# Reading a Binder Interface, One Replacement at a Time

The surface covered by this binder is small and strongly charged. It joins the start of the target's chain, with its methionine and a few small or polar residues, to a group of arginines and a neighboring acidic pair. A binder here has to offer negative charge to the arginines, keep it away from the acids, and find something greasy to rest on between them.

The target is a class II aldolase/adducin N-terminal domain-containing protein from Thermoproteaceae, possibly one domain of a longer protein. The binder is a minibinder of 66 residues. All structures and outcomes below are computed, plausible estimates from a prediction model rather than laboratory measurements.

Target sequence: MNSVENRRLLVKYFKLSHDVGLNTLMGGNMSVRINDIILITPSNFSKLELREDDVIEININGEVVRGNRKPSSEWRMHVEIYKRTKYNVVFHAHPPNVLALSNSGIELDKSFSELKSYSRGVGTVPYIEPGTPELANEVAKRIEEGNDLVILEKHGAVAVGSTIEEAFNKMEVLDMVAYVTLNTKR

Starting design: QPTEDDYYDYFQDFADDVDDLVGDNPTLRQVRLFTQAEDAFLDLMYDGASADEVLAALADYAERIR

Predicted complex (target, then binder):
């Protein structure tokens, strides 16, 4: 029954994702699972105006249990990950260096110490239409294979974790390693 | 006027008291009342309610959950 604390943290870190350049004002989505209840960010909502009561509670089937806003358009991806894994947080962002790396065709250098320290592995999914069951399935599959970071080519990335702070840090590390890869290759 | 941290401390103390009261198997009624307390707390915090107003509301919910 720790919904208020999780709403506070979710709003705090989702806003921070814009402040640090991992997301545009309107982009990305984040959720946390508490037992069988999922708290998820709203669709098409400015992070500047986001409050704890704008966070939506959905069940494992994506049905709204509590809240007045539409859940993220990526709710299928969040639910699929929760159905198939033991992670409690799903964080989807549009980190710019990851996007640049993905578009360049350069492989992420997974040998960097920071990535090894904070991630179990990085998977990759080719472009799949956002909001679809197909995208949800392919992302969840990569995580089941042992990854906790997934690059979505031409789209963004997904981080999973046991806590909001953990998932956020993984996303930051991914973007930092992408930046370093781009700037030290060739 | 309470700070944001003060408000969340008030709610955390209430949540701890409820956990002590209901244990691991709360009734559906107790869960619903706790959910209502969460909503009421957020409304009061965003409305800038005084400490006395927040604590009184949470105490009322704790009594009703009992």
């Amino acid at each position: 029954m720790n919904s208020v604390e999780n709403r506070r943290l979710l709003v705090k870190y989702f806003k921070l994702s814009h402040d640090v350049g991992l997301n545009t004002l309107m982009g990305g989505n984040m959720s946390v699972r508490i037992n069988d209840i999922i708290l998820i960010t709203p669709s098409n909502f400015s992070k500047l105006e986001l409050r704890e009561d704008d966070v939506i509670e959905i069940n494992i089937n994506g049905e709204v249990v509590r809240g007045n806003r539409k859940p993220s358009s990526e709710w299928r991806m969040h639910v699929e990950i929760y159905k198939r894994t033991k992670y409690n947080v799903v964080f989807h962002a549009h980190p710019p260096n990851v996007l640049a790396l993905s578009n360049s065709g350069i492989e992420l250098d997974k040998s960097f110490s920071e990535l090894k320290s904070y991630s179990r592995g990085v998977g990759t999914v080719p472009y799949i239409e956002p909001g679809t069951p197909e995208l949800a399935n392919e992302v969840a599959k990569r995580i089941e294979e042992g990854n906790d970071l997934v690059i979505l080519e031409k789209h963004g990335a997904v981080a999973v974790g046991s806590t909001i702070e953990e998932a956020f840090n993984k996303m930051e590390v991914l973007d930092m390693v992408a930046y370093v890869t781009l700037n030290t290759k060739r | 006027q309470p700070t944001e941290d003060d408000y969340y401390d008030y709610f955390q103390d209430f949540a701890d008291d409820v956990d002590d009261l209901v244990g691991d198997n709360p009734t559906l009624r107790q869960v619903r009342l706790f959910t209502q307390a969460e909503d009421a707390f957020l409304d009061l915090m965003y409305d800038g309610a005084s400490a006395d107003e927040v604590l009184a509301a949470l105490a009322d919910y704790a009594e009703r959950i009992r």

On the target, S3, V4, R7, R8, E52 and D53 lie in helices, while M1, N2, R51 and R66 lie in loops. The binder meets them with its first two helices.

In helix 1 of the starting design, E4 and D5 formed salt bridges with target R8, though E4 also sat near target E52, a like charge. Y8 lay against target V4 and R8 and hydrogen-bonded to E52, and F11 rested on target V4.

In helix 2, F34 covered target M1. E38 and D39 formed salt bridges with target R66, and the side chain of E38 also hydrogen-bonded to the backbone of S3. F41 touched target V4, L42 touched E52, and Y46 lay over R51 and E52 while hydrogen-bonding to E52. D43 sat near target D53, another pair of like charges.

Each design below is compared with the incumbent, the best design up to that point.

## E4V + T27S

This design combined E4V, at the start of helix 1, with T27S, in a loop. It was expected to be a much stronger binder, and both replacements were carried forward. E4 had paired with target R8 while sitting close to E52; V4 of the binder lay against target E52 and D53 instead. Residue 27 had no steady contact before or after. The pose shifted: E38 gained a hydrogen bond to target N2 but lost its salt bridge with R66. Relief from the like charges at E52 may have contributed, though the two replacements were not separated.

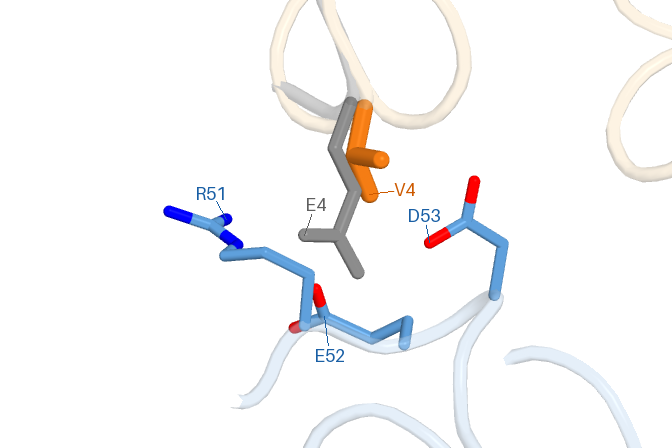
Close-up of E4V, with the old side chain in gray, the new one in orange and target residues R51, E52 and D53 in blue; the old binder is laid onto the new pose. The close-ups each come from a single predicted structure, whose polar contacts are dashed; a bond that most other predictions lack is treated as absent in the text.

## L28A + T35R

Both replacements, L28A and T35R, were in helix 2. The design was less likely to bind, by the model, and the incumbent stayed. Residue 28 touched nothing steadily in either version. T35 had no steady contact in the incumbent, whereas R35 formed a salt bridge with target E57 and lay against R66, with its backbone hydrogen-bonded to R66. The new arginine therefore sat beside another arginine, and that repulsion may have offset what the salt bridge offered.

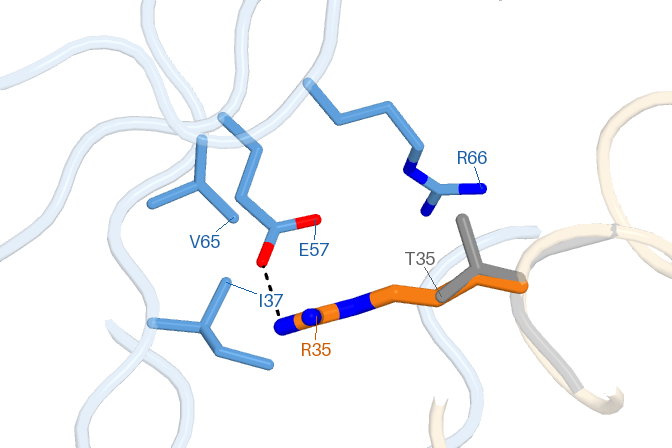
Close-up of T35R with target residues I37, E57, V65 and R66; the old binder is laid onto the new pose.

## V31R + Y46H + D47N

Here V31R, Y46H and D47N changed helix 2 together. The predicted effect was negative, and the incumbent was kept. Residues 31 and 47 had no steady contact before or after. Y46 had rested on target R7, D53, R66 and G67, with side-chain hydrogen bonds to R7 and to the backbone of E52 and V55. H46 lay against R51 alone and hydrogen-bonded to R51 and E52. Histidine's smaller side chain probably covered less of the target.

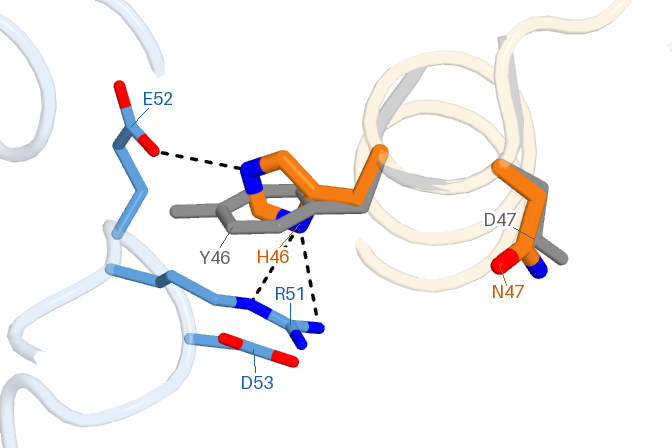
Close-up of Y46H and D47N with target residues R51, E52 and D53; the old binder is laid onto the new pose.

## F34H + Y46Q

This design paired F34H with Y46Q, both in helix 2. It was expected to be a much weaker binder, so the incumbent remained. F34 had only brushed target N2, while Y46 had the broad contacts described above. The model found no dependable placement for the variant, so its new contacts cannot be read. Glutamine can hydrogen-bond but has no aromatic ring, which may matter where Y46 had covered so much.

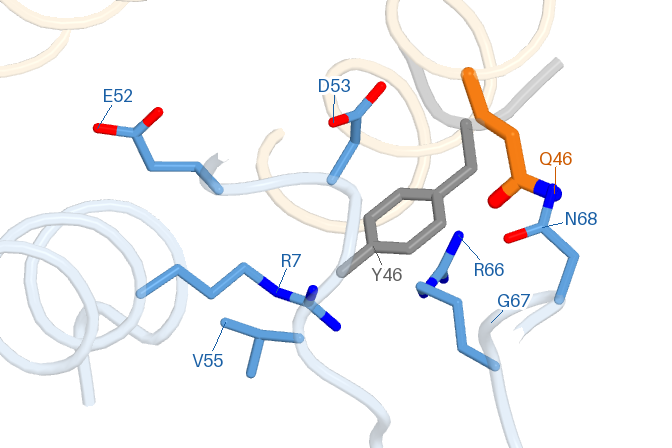
Close-up of Y46Q with target residues R7, E52, D53, V55, R66, G67 and N68.

## E38K + M45Q

E38K and M45Q were made together in helix 2. They were predicted to impair binding severely, and neither was kept. E38 had hydrogen-bonded to target N2 and rested on target V4, while M45 had lain against D53. No reliable pose emerged for the pair. Lysine reverses the charge at position 38, a plausible problem on a surface this rich in arginine.

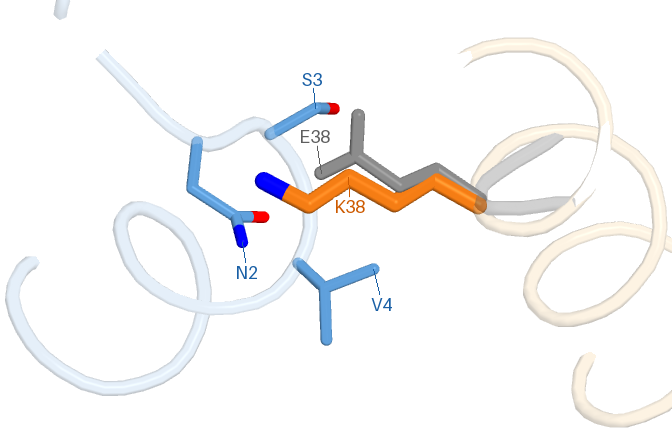
Close-up of E38K with target residues N2, S3 and V4; the variant is laid onto the earlier design's pose.

## F34V + L42F

The next design carried F34V and L42F, again in helix 2. It was expected to be a stronger binder and became the incumbent with both replacements. V34 lay against target M1 and N2, where F34 had only grazed N2. L42 had covered target V4, R7 and R66; F42 covered V4, R7 and E52. The pose shifted as well: Y8 hydrogen-bonded to E52 again, and F11 now reached N2. The larger, aromatic F42 may have filled its site better, but its share cannot be told from that of V34.

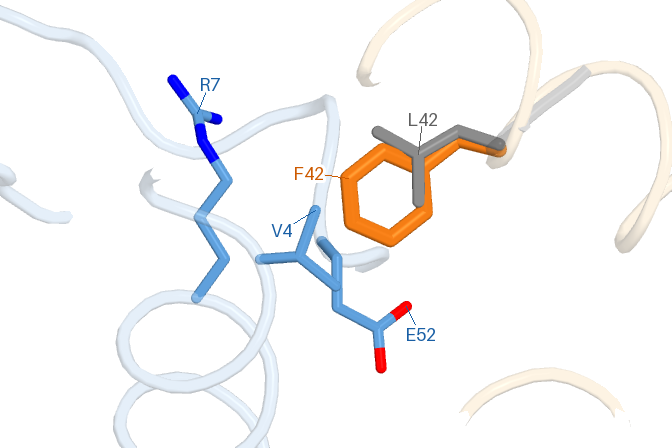
Close-up of L42F with target residues V4, R7 and E52; the old binder is laid onto the new pose.

## F11Y + E38R

F11Y changed helix 1 and E38R changed helix 2. By the model, this design was far less likely to bind, and the incumbent stood. F11 had rested on target N2 and V4. E38 had lain against N2, S3 and V4, hydrogen-bonded to the side chain and backbone of S3, and formed a salt bridge with R66. The variant gave no trustworthy pose. An arginine at 38 cannot form that salt bridge and would probably repel R66.

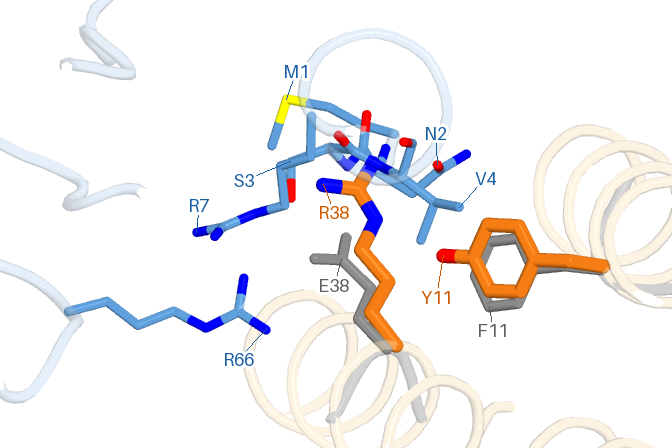
Close-up of E38R and F11Y with target residues M1, N2, S3, V4, R7 and R66; the variant is laid onto the earlier design's pose.

## D20A + L28A + V31I

This design joined D20A in helix 1 to L28A and V31I in helix 2. The replacements were expected to help, and all of them entered the incumbent. The contacts do not explain why. Residues 20 and 28 touched nothing steadily before or after, and I31 only skimmed target M1, where V31 had rested on it more fully. L28A had also appeared in an earlier, weaker design, so its effect seems to depend on its company or to be small.

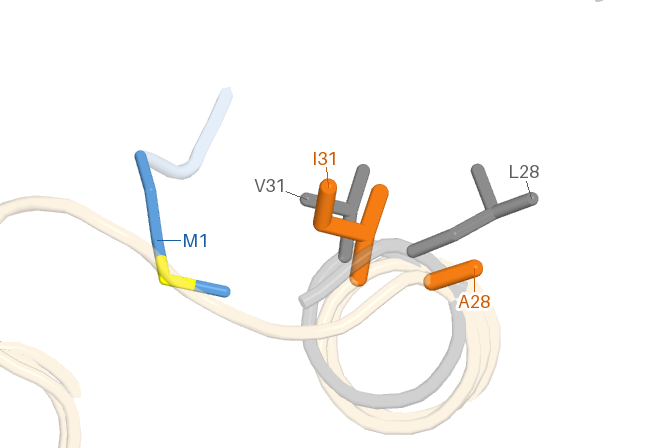
Close-up of V31I and L28A with target residue M1.

## V4E + T35Y + Y46V

V4E in helix 1 was combined with T35Y and Y46V in helix 2. The predicted effect was strongly negative, and the incumbent was unchanged. E4 again put a negative charge near target E52, where V4 of the binder had lightly touched R8. Y35 still lay against R66, as T35 had. Y46 had rested on R51 and D53 and hydrogen-bonded to the side chain of E52 and the backbone of E52 and D53; V46 kept only the contact with R51. Valine's side chain cannot hydrogen-bond, which probably accounts for part of the loss.

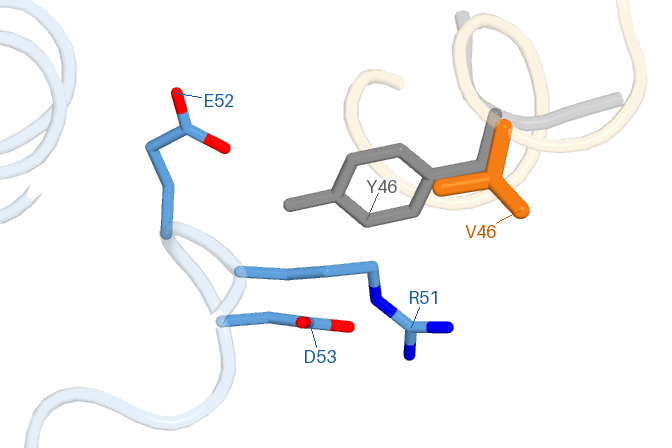
Close-up of Y46V with target residues R51, E52 and D53.

## F11T + E38S

F11T and E38S changed one residue in each of the contacting helices. The design was expected to be a much weaker binder, and the incumbent stayed. F11 had covered target N2 and V4, and E38 had held S3 by hydrogen bonds and R66 by a salt bridge. The variant's placement was too uncertain to show what replaced them. Serine is short and uncharged, so it could not restore the salt bridge.

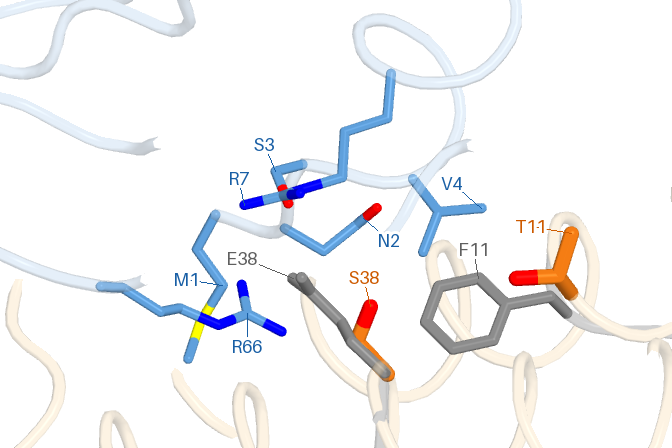
Close-up of E38S and F11T with target residues M1, N2, S3, V4, R7 and R66; the variant is laid onto the earlier design's pose.

## D5E + V18R

Both replacements, D5E and V18R, fell in helix 1. Together they were predicted to impair binding greatly, and they were not carried forward. D5 had formed a salt bridge with target R8, and V18 had just reached M1. No firm pose was predicted for the variant. Glutamate keeps the negative charge of aspartate, so charge at position 5 does not explain the drop, and the known contacts leave the cause open.

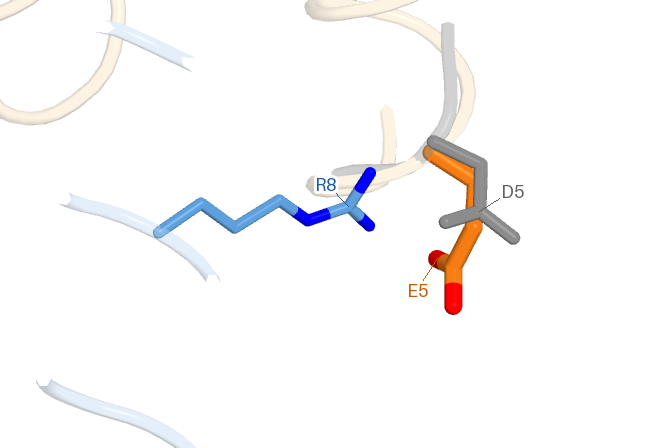
Close-up of D5E with target residue R8; the variant is laid onto the earlier design's pose.

## V4W + E38T

V4W enlarged a side chain in helix 1 while E38T shortened one in helix 2. This design was much less likely to bind, by the model, and the incumbent held. V4 of the binder had made only light contact with target R8, whereas E38 had gripped S3 and R66. The new contacts could not be resolved. Threonine carries no charge to pair with R66, a likely cost, though the bulky tryptophan may also have mattered.

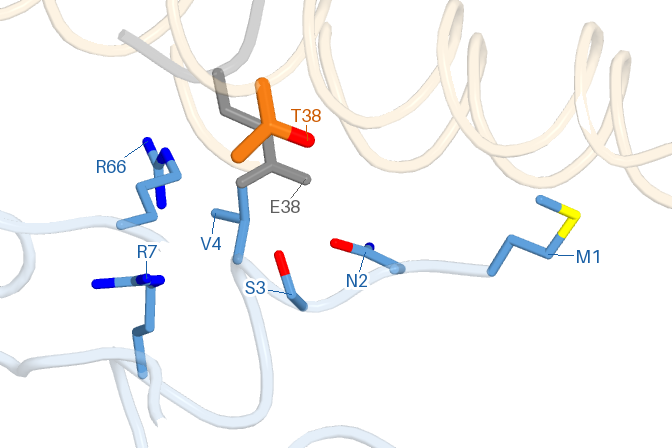
Close-up of E38T with target residues M1, N2, S3, V4, R7 and R66.

## F42Q + D43V

F42Q and D43V altered neighboring residues in helix 2. The design was expected to be a far weaker binder, and the incumbent kept its place. F42 had covered target V4, R7 and E52, while D43 had sat near the like charge of D53. The model offered no settled pose. Removing D43's charge might have been expected to ease repulsion, so the loss of the aromatic F42 is the more natural suspect.

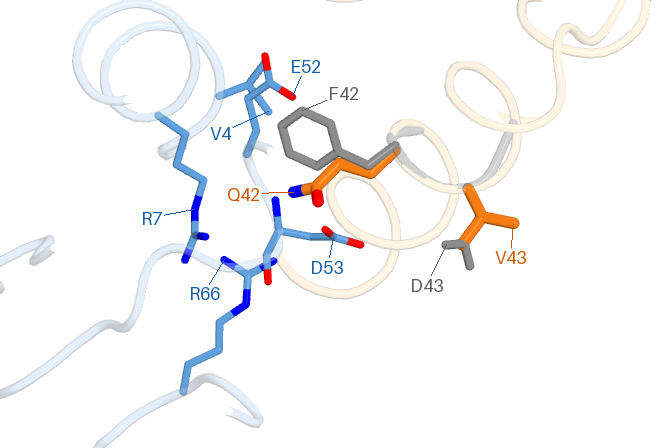
Close-up of F42Q and D43V with target residues V4, R7, E52, D53 and R66; the variant is laid onto the earlier design's pose.

## F11L + D39G

F11L in helix 1 was paired with D39G in helix 2. The replacements were expected to hurt badly, and the incumbent survived them. F11 had rested on target N2 and V4, and D39 had formed a salt bridge with R66. The variant had no clear pose. Leucine is still hydrophobic, whereas glycine has no side chain to meet R66, so the lost charge may weigh more heavily.

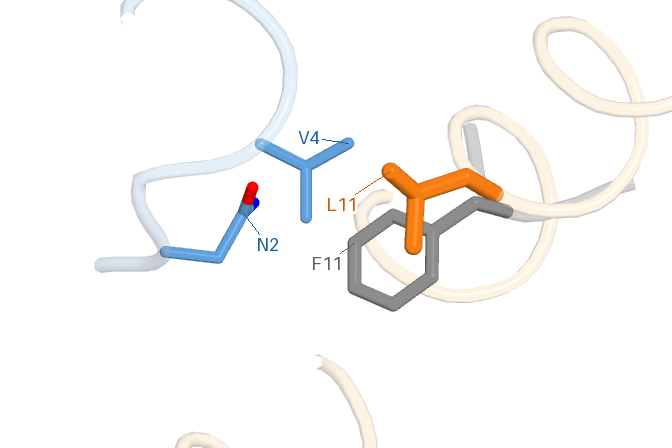
Close-up of F11L with target residues N2 and V4; the variant is laid onto the earlier design's pose.

## V34T + E38S + F42M

V34T, E38S and F42M changed helix 2 together. The predicted effect was strongly negative, and none was retained. V34 had lain against target M1 and N2, E38 had held S3 and R66, and F42 had covered V4, R7 and E52. Their successors could not be placed with any assurance. The loss of E38's charge is a likely contributor, but this design cannot apportion the damage.

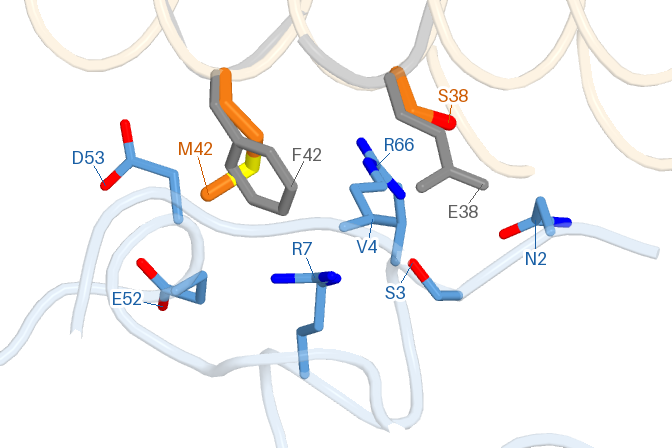
Close-up of E38S and F42M with target residues N2, S3, V4, R7, E52, D53 and R66; the variant is laid onto the earlier design's pose.

## I31F + T35Q + D52A

I31F and T35Q in helix 2 were joined by D52A in helix 3. Predicted binding was about level with the incumbent, which was therefore retained. F31 lay against target I37, where I31 had only skimmed M1. Q35 still rested on R66 and added a backbone hydrogen bond to it, while E38 no longer lay against R66. Residue 52 had no steady target contact in either version. Small gains and losses may simply have balanced.

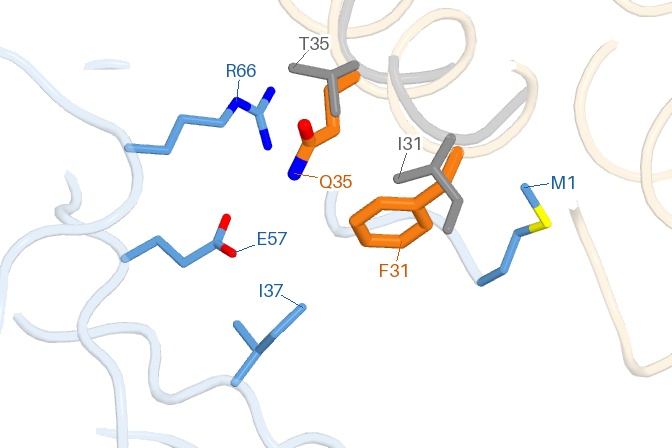
Close-up of T35Q and I31F with target residues M1, I37, E57 and R66.

## V22A + Y46R

V22A, in helix 1, came with Y46R, in helix 2. The design was expected to be a much weaker binder, and the incumbent stayed. A22 lost V22's slight touch on target M1. R46 formed salt bridges with D53 and D54 but sat near R51, a like charge, and the hydrogen bonds Y46 had made to E52 and D53 were gone. The new salt bridges apparently did not make up for those losses.

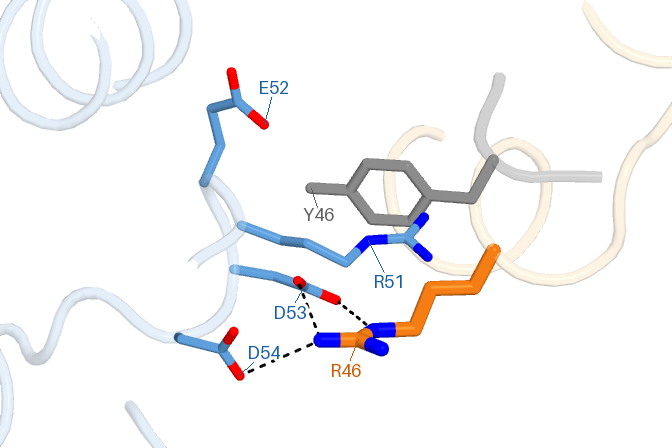
Close-up of Y46R with target residues R51, E52, D53 and D54.

## Y8M + F42H

Y8M in helix 1 was made alongside F42H in helix 2. Together they were predicted to impair binding severely, and the incumbent was left as it was. Y8 had rested on target V4 and R8 and hydrogen-bonded to E52; F42 had covered V4, R7 and E52. No usable pose was obtained. Methionine is hydrophobic but cannot replace the tyrosine hydroxyl's hydrogen bond, one plausible part of the loss.

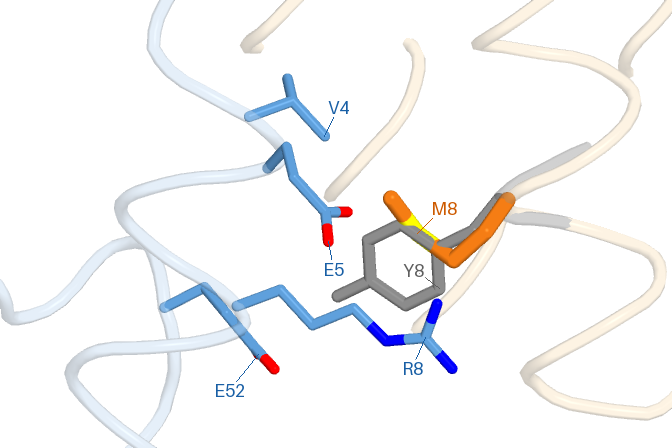
Close-up of Y8M with target residues V4, E5, R8 and E52; the variant is laid onto the earlier design's pose.

## The design that remained

The overall best was the design that took in D20A + L28A + V31I on top of E4V + T27S and F34V + L42F. It was expected to be a much stronger binder than the starting design.

Final design: QPTVDDYYDYFQDFADDVDALVGDNPSARQIRLVTQAEDAFFDLMYDGASADEVLAALADYAERIR

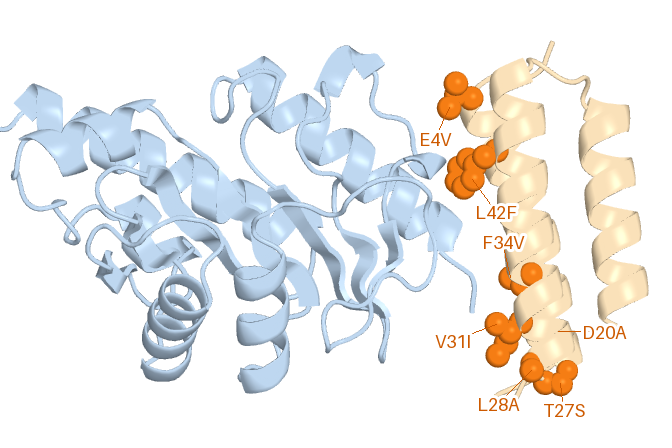
The whole final complex, with the target in pale blue, the binder in pale orange and the side chains that differ from the start as orange spheres.

## What this target wants from a binder

The predictions favor negative charge opposite the arginines. E38 is the clearest case: lysine, arginine, serine and threonine there all appeared in much weaker designs, each time with other replacements. It serves both S3 and R66 of the target. D39 facing R66 and D5 facing R8 look useful too, though each was tested only once and in company.

They also favor aromatic residues at particular places. Y46 combines broad contact with hydrogen bonds around target E52 and D53, and histidine, glutamine, valine and arginine all came in weaker designs. F42 entered with a gain, while glutamine, methionine and histidine there accompanied large losses. F11 and Y8 are best kept, with more doubt, since their replacements always came with changes at other contact residues.

Near target M1 and N2, a compact hydrophobic residue such as V34 suits the predictions. At position 4, valine appeared in a gain, while glutamate and tryptophan appeared in losses, so both negative charge near E52 and great bulk look risky. Position 35 seems more tolerant: glutamine came in a design level with the incumbent, but arginine, beside target R66, came in a weaker one.

The main things to avoid are positive charge near the target's arginines, negative charge near its acids, and the loss of a side chain that does several jobs at once. D43, close to target D53, remains an open question, because its only replacement came together with the loss of F42. Nearly all these replacements were tested in groups, so the lessons are guides for the next design, not settled rules.